Designing a minibinder against a cupin 2 barrel protein

The target is a cupin 2 conserved barrel domain-containing protein from an uncultured archaeon.

Target sequence: MVVKNVEKVWGREEWLVNEPEYCAKYLYVNQGACCSMHCHPRKKETFCWVKGDLTVEIDRIPYALTKGIEPLTIMPGINHQFYGKGEENVILEVSTHHEDSDVVRLNESKSG

Starting binder: MKFTKKEREAIKRFFILAAKRAGVSLSEKELEKIAERLIERIPKLSSEERKEMMKYFYENEEKWKNQ

All structures here are computed, so every effect on binding is a prediction rather than a measurement.

Trial 1. I34R+E49R changes two residues of the starting binder: I34 in helix 2, which rests against target Y22, and E49 in helix 3, which forms a salt bridge with target K51. Against the parent sequence, meaning the best design so far, the pair is predicted to make a much poorer binder. No reliable pose emerges. Arginine at 49 would face a like charge, and arginine at 34 replaces a hydrophobic contact, so either could be responsible.

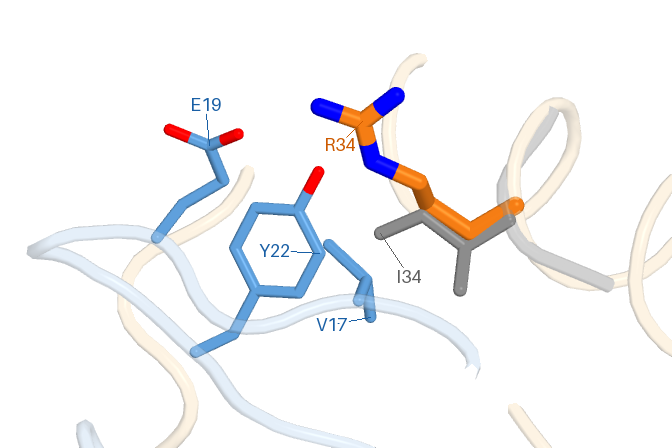
I34R laid onto the parent's pose near target V17, E19 and Y22, with the old side chain gray, the new one orange and target residues blue. Each close-up shows one of several predicted models, with close polar atoms joined by dashes; a bond that most other predictions lack is treated as absent in the text.

Trial 2. L38I+E49W alters the K51 partner again, along with helix 2's L38, which packs against target Y26 and L92 and hydrogen-bonds to Y26 through its backbone. With these edits, binding is expected to fall sharply, and the binder cannot be placed with confidence. Tryptophan cannot form the salt bridge, and isoleucine's branching near the backbone may fit poorly where leucine sat.

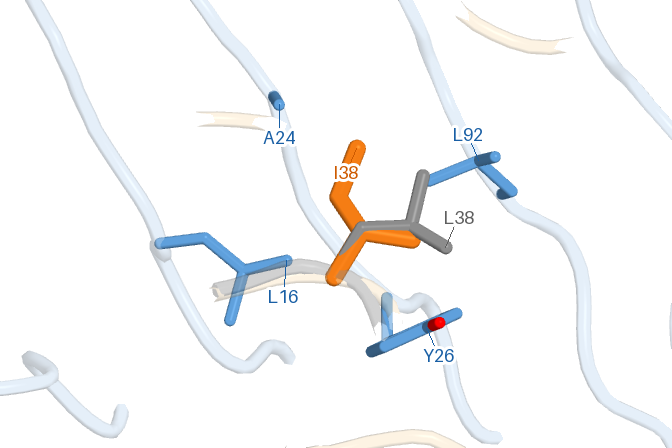
L38I with target L16, A24, Y26 and L92.

Trial 3. A22N replaces a helix 1 alanine that touches target V94. The variant's predicted affinity roughly matches the parent's, and the edit is not kept. N22 hydrogen-bonds to target T46 and the backbone of V94. These bonds may only repay the cost of taking a polar amide out of water.

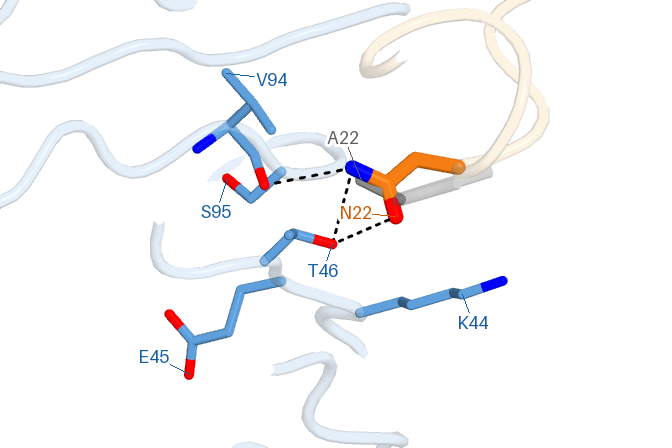
A22N with target K44, E45, T46, V94 and S95.

Trial 4. F15H+E52H edits F15 in helix 1, which lies against target V94, and E52 in helix 3, which contacts target W49 and K67. Predicted binding is far down on the parent sequence, with no dependable pose. Histidine is more polar than phenylalanine and lacks glutamate's attraction to lysine, so both edits plausibly cost something.

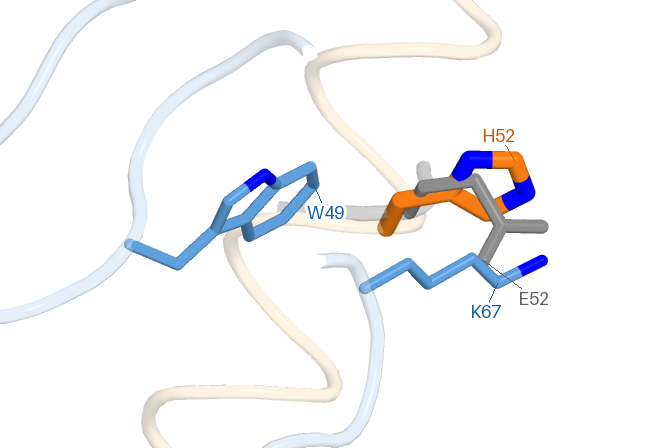
E52H with target W49 and K67.

Trial 5. L26K+E61V changes L26, in the loop after helix 1 and against target E21 and Y22, and E61, a helix 3 residue with no lasting target contact. If these edits were made, binding would probably improve, and the variant becomes the parent sequence. K26 keeps both contacts and adds a salt bridge to target E21, while V61 stays off the interface. Lysine seems well suited, with a hydrocarbon stem for the tyrosine and a charged tip for the glutamate, though neither edit is tested alone.

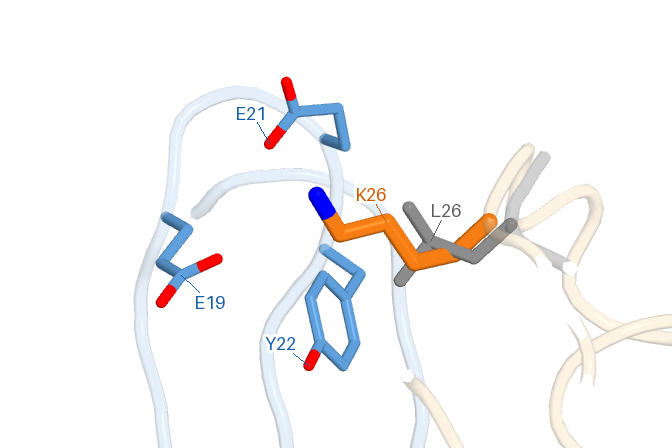
L26K with target E19, E21 and Y22.

Trial 6. A18G+R37M edits A18 in helix 1, which grazes target T46, C48 and V94, and R37 in helix 2, which hydrogen-bonds to the backbone of target L16. Against the parent sequence, the result is predicted to be a far weaker binder, and its placement is uncertain. Methionine's side chain cannot donate that hydrogen bond, and glycine may loosen helix 1.

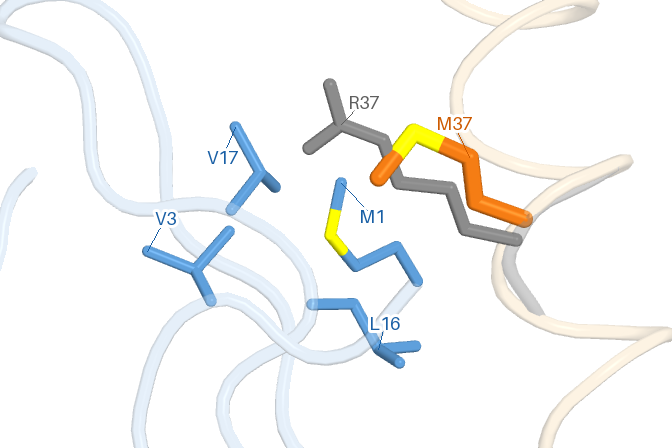
R37M laid onto the parent's pose near target M1, V3, L16 and V17.

Trial 7. R41N shortens a helix 2 arginine that lies along target V2, L16 and Y26 and pairs with target E14. With this edit, binding is expected to decrease. N41 retains only the L16 contact. Since the edit stands alone, it is good evidence that this position benefits from arginine's reach, its charge or both.

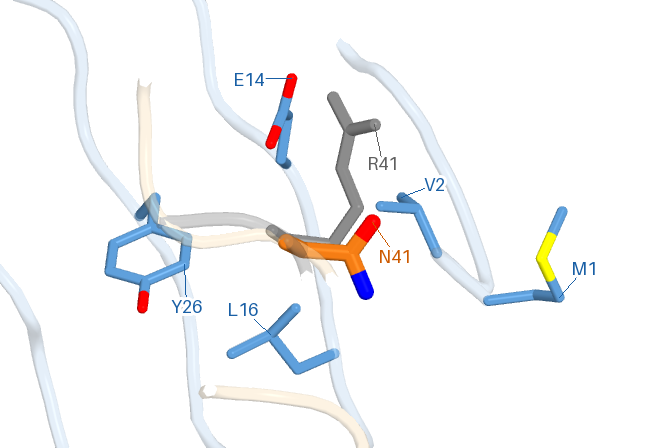
R41N with target M1, V2, E14, L16 and Y26.

Trial 8. A22Q+E49Q puts glutamine in place of the alanine beside target V94 and the glutamate paired with target K51. The variant's predicted affinity is greatly reduced. Q22 contacts target K44, V94 and S95 and hydrogen-bonds to T46, but Q49 only brushes K51, and binder K26 loses its bridge to target E21. Because a similar amide was tolerated at 22, the lost charge at 49 is the likelier cause, although glutamine's extra length at 22 could also matter.

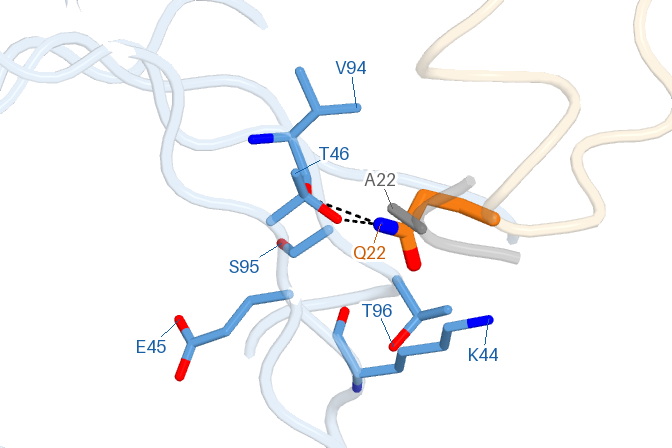
A22Q with target K44, E45, T46, V94, S95 and T96.

Trial 9. I34Y+E49Q combines the same edit opposite target K51 with a larger residue at binder I34, which in this parent touches target V17 and Y22. Computed binding is well below that of the parent sequence. Y34 keeps those contacts and adds a hydrogen bond to target E19, while Q49 again scarcely reaches K51. The recurring loss suggests that new contacts elsewhere do not make up for this salt bridge.

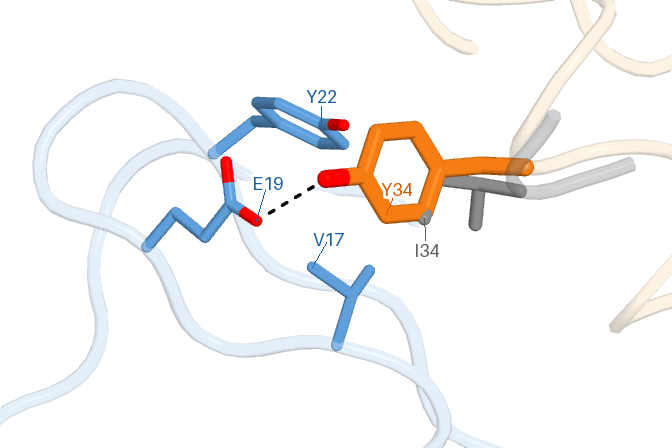
I34Y with target V17, E19 and Y22.

Trial 10. E49A+F57P edits two helix 3 residues, the partner of target K51 and a phenylalanine that lightly touches target W49. If both were changed, binding would probably be severely compromised. The model settles on no trustworthy pose. Alanine removes the charge, and proline probably disrupts the helix that carries binder Y56.

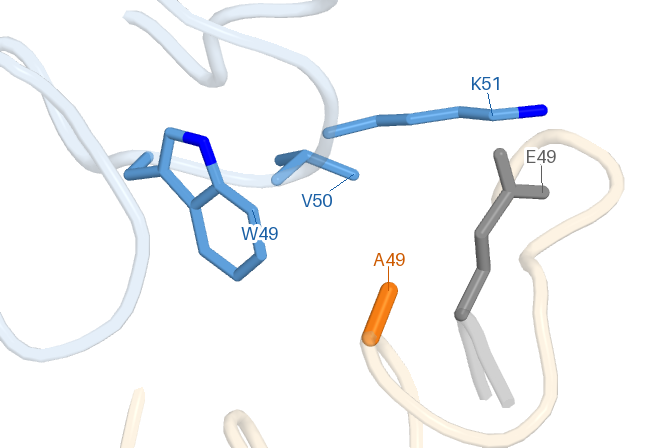
E49A with target W49, V50 and K51.

Trial 11. E52D shortens the helix 3 glutamate, which in this parent contacts target K67. Against the parent sequence, it is predicted to give a better binder, and it is carried forward. D52 forms a salt bridge with K67 and also packs against target W49. The charge is unchanged, so the gain probably comes from a shorter, less flexible side chain holding the carboxylate in a better place.

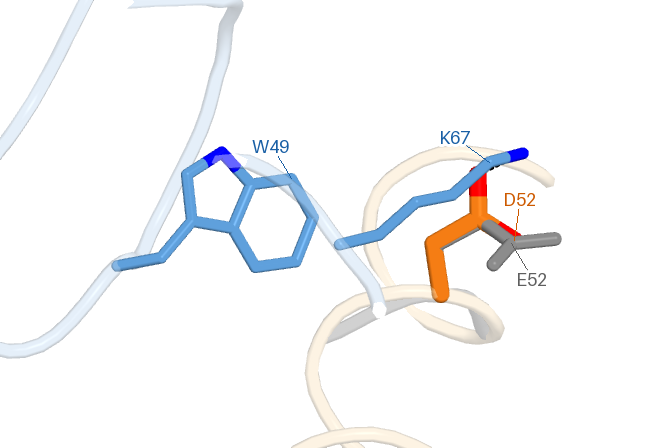
E52D with target W49 and K67.

Trial 12. E49A+Y56L changes the K51 partner and helix 3's Y56, which packs against target W49, I69 and P71 and hydrogen-bonds to the backbones of W49 and I69. With this pair, binding is expected to drop steeply, and no convincing pose is found. Leucine has neither the ring nor the hydroxyl, but with the salt bridge also gone, the contribution of Y56 cannot be separated out.

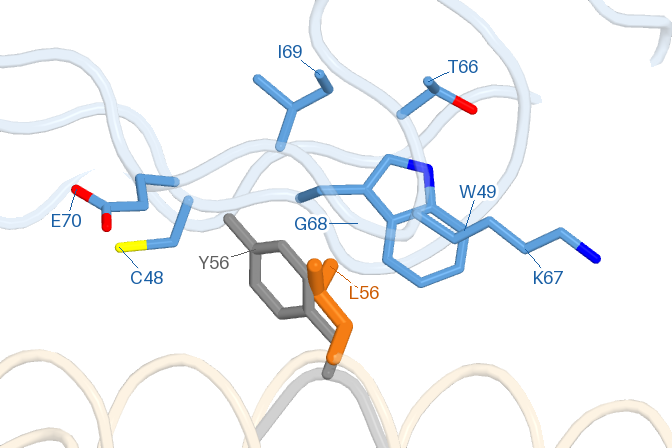
Y56L laid onto the parent's pose near target C48, W49, K67 and I69.

Trial 13. I42F+D52E enlarges I42, in the loop after helix 2 and just grazing target Y26, and restores glutamate opposite target W49 and K67. The variant's predicted affinity is lower than the parent's. F42 rests on target V50, and E52 bridges to K67 but loses W49. Binder K26 also loses its bridge to target E21, and binder Y56 its contact with target P71. The result fits a preference for aspartate at 52, though F42 may share the blame.

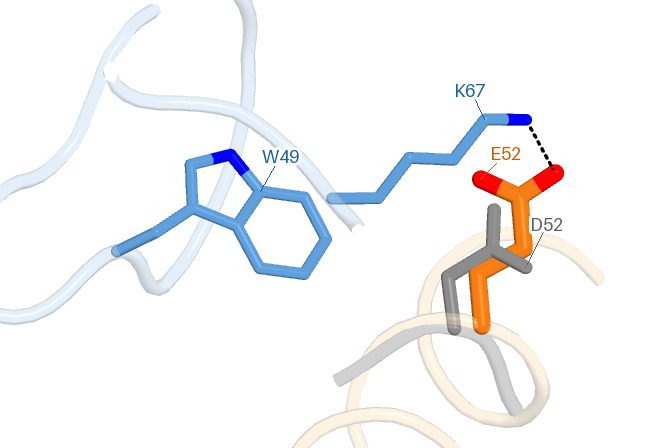
D52E with target W49 and K67.

Trial 14. S25N+I42L edits two binder loop residues: S25, which has no persistent target contact, and I42, at the edge of target Y26. Predicted binding is about level with the parent sequence, which stays in place. L42 packs more fully against Y26, and N25 just reaches target E21. Any benefit from these contacts is apparently small or offset.

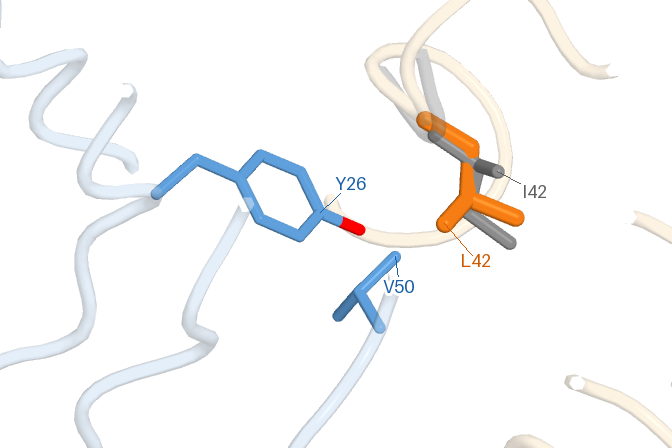
I42L with target Y26 and V50.

Trial 15. E30M+L31I changes neighbours in helix 2, where E30 skims target Y22 and L31 packs against it. If these edits were made, binding would probably be little affected, and they are not kept. M30 now contacts target Y22 and V94, while I31 loses touch with the target and binder F15 shifts from target A24 and V94 to L92. This looks like one set of hydrophobic contacts traded for another.

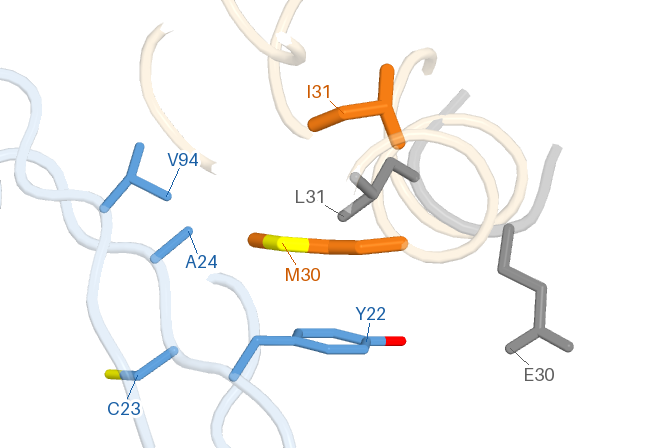
E30M+L31I with target Y22, C23, A24 and V94.

Trial 16. M54I replaces a helix 3 methionine that makes no steady contact with the target. Against the parent sequence, it is predicted to yield a poorer binder. I54 stays off the interface too, and binder A22 merely moves from target E45 to V94. The contacts do not explain the loss; isoleucine may suit the helix or the binder's own packing less well.

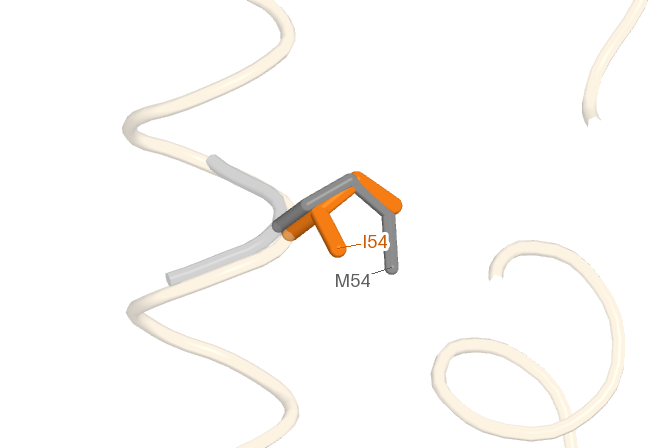
M54I, with no target residue close enough to be drawn.

Trial 17. R21Q+I42L edits R21 in helix 1, whose backbone hydrogen-bonds to target K44, and the loop isoleucine bordering target Y26. With this pair, binding is expected to increase, and the variant becomes the parent sequence. Q21 hydrogen-bonds to target T73 instead, and L42 packs against Y26. I42L brought no clear gain alongside S25N, which points toward R21Q, perhaps also because it removes a positive charge near target K44. The two edits could still be acting together.

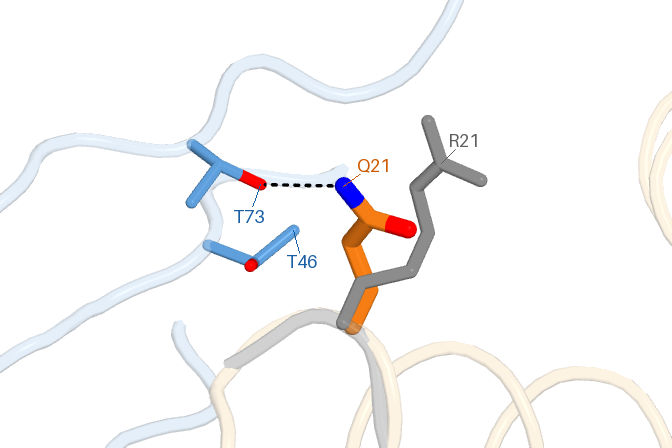
R21Q with target T46 and T73.

Trial 18. I34M+R50K changes the helix 2 isoleucine against target V17 and Y22 and a helix 3 arginine with no stable target contact. The variant's predicted affinity is about equal to the parent's, so neither edit is kept. M34 holds both contacts and extends to target L16, while K50 remains off the interface. Position 34 seems to accept another hydrophobic side chain without rewarding the extra reach.

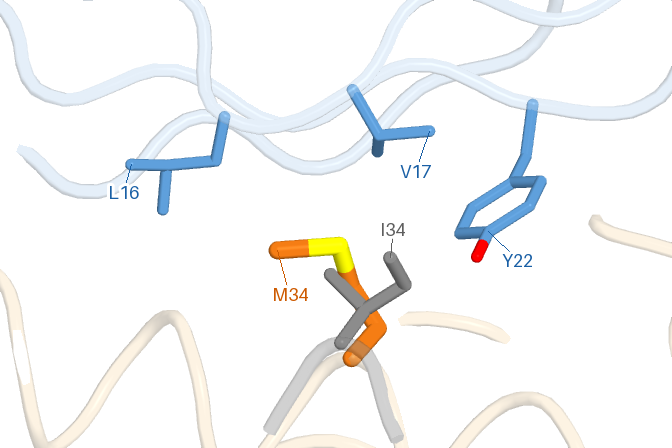
I34M with target L16, V17 and Y22.

Trial 19. L42R+E49Q replaces the loop leucine on target Y26 and the glutamate paired with target K51. Predicted binding is sharply down against the parent sequence. R42 only skims target Y26 and Y28, and binder R41 loses its contact with Y26. Q49 still packs against K51 but forms no salt bridge, suggesting that contact without charge is insufficient, although R42 may add to the loss.

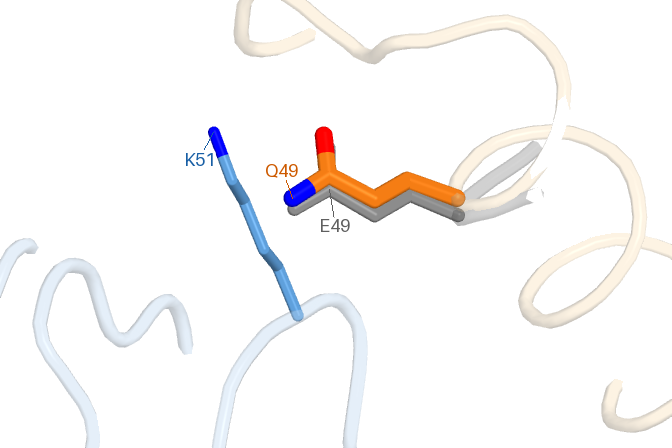
E49Q with target K51.

The best design comes from trial 17 and carries R21Q+L26K+I42L+E52D+E61V. It is predicted to bind far better than the starting binder, with a confidently modelled interface.

Final binder: MKFTKKEREAIKRFFILAAKQAGVSKSEKELEKIAERLIERLPKLSSEERKDMMKYFYENVEKWKNQ

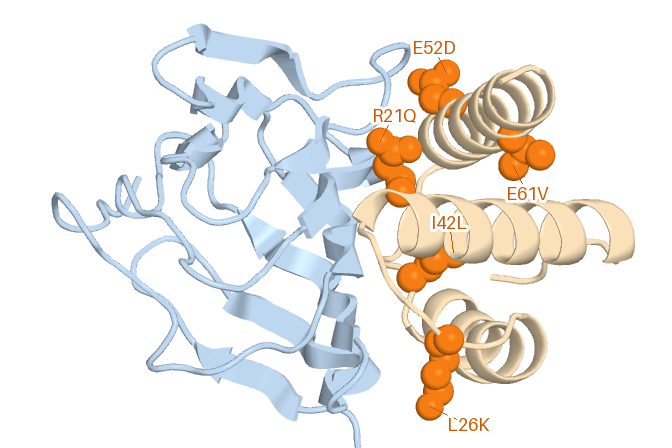
The whole final complex, with the target pale blue, the binder pale orange and the side chains that differ from the start as orange spheres.

The predictions favor a binder that covers the target's hydrophobic strand surface and matches the charges around it. On the acidic side, they favor glutamate at binder 49 for target K51 and aspartate at 52 for target K67 and W49. Every variant lacking E49 is predicted to bind far worse, although each carries a second edit. On the basic side, they favor arginine at 41 for target E14 and, less directly, lysine at 26, which in the final model pairs with target E19 and E21.

For packing, the models support keeping binder F15 on target A24 and V94, isoleucine or methionine at 34 on target V17 and Y22, and L38 and L42 on target Y26. Hydrogen bonds come from binder Q21 to target T73, R37 to the target L16 backbone, and Y56 to the target W49 and I69 backbones. Evidence for all of these comes from paired edits. Binder F14 and W64 on target P71, P43 on target Y28, V50 and V90, and K63 opposite target E70 also carry the modelled interface but are untested.

The predictions argue against removing or reversing the charge at 49, shortening R41 to asparagine and putting isoleucine at 54, and more tentatively against glycine or proline within the helices. Extra contacts at 22, 30 or 34 bring no predicted gain in these trials, so the models favor preserving the charge pairs over simply touching more of the target.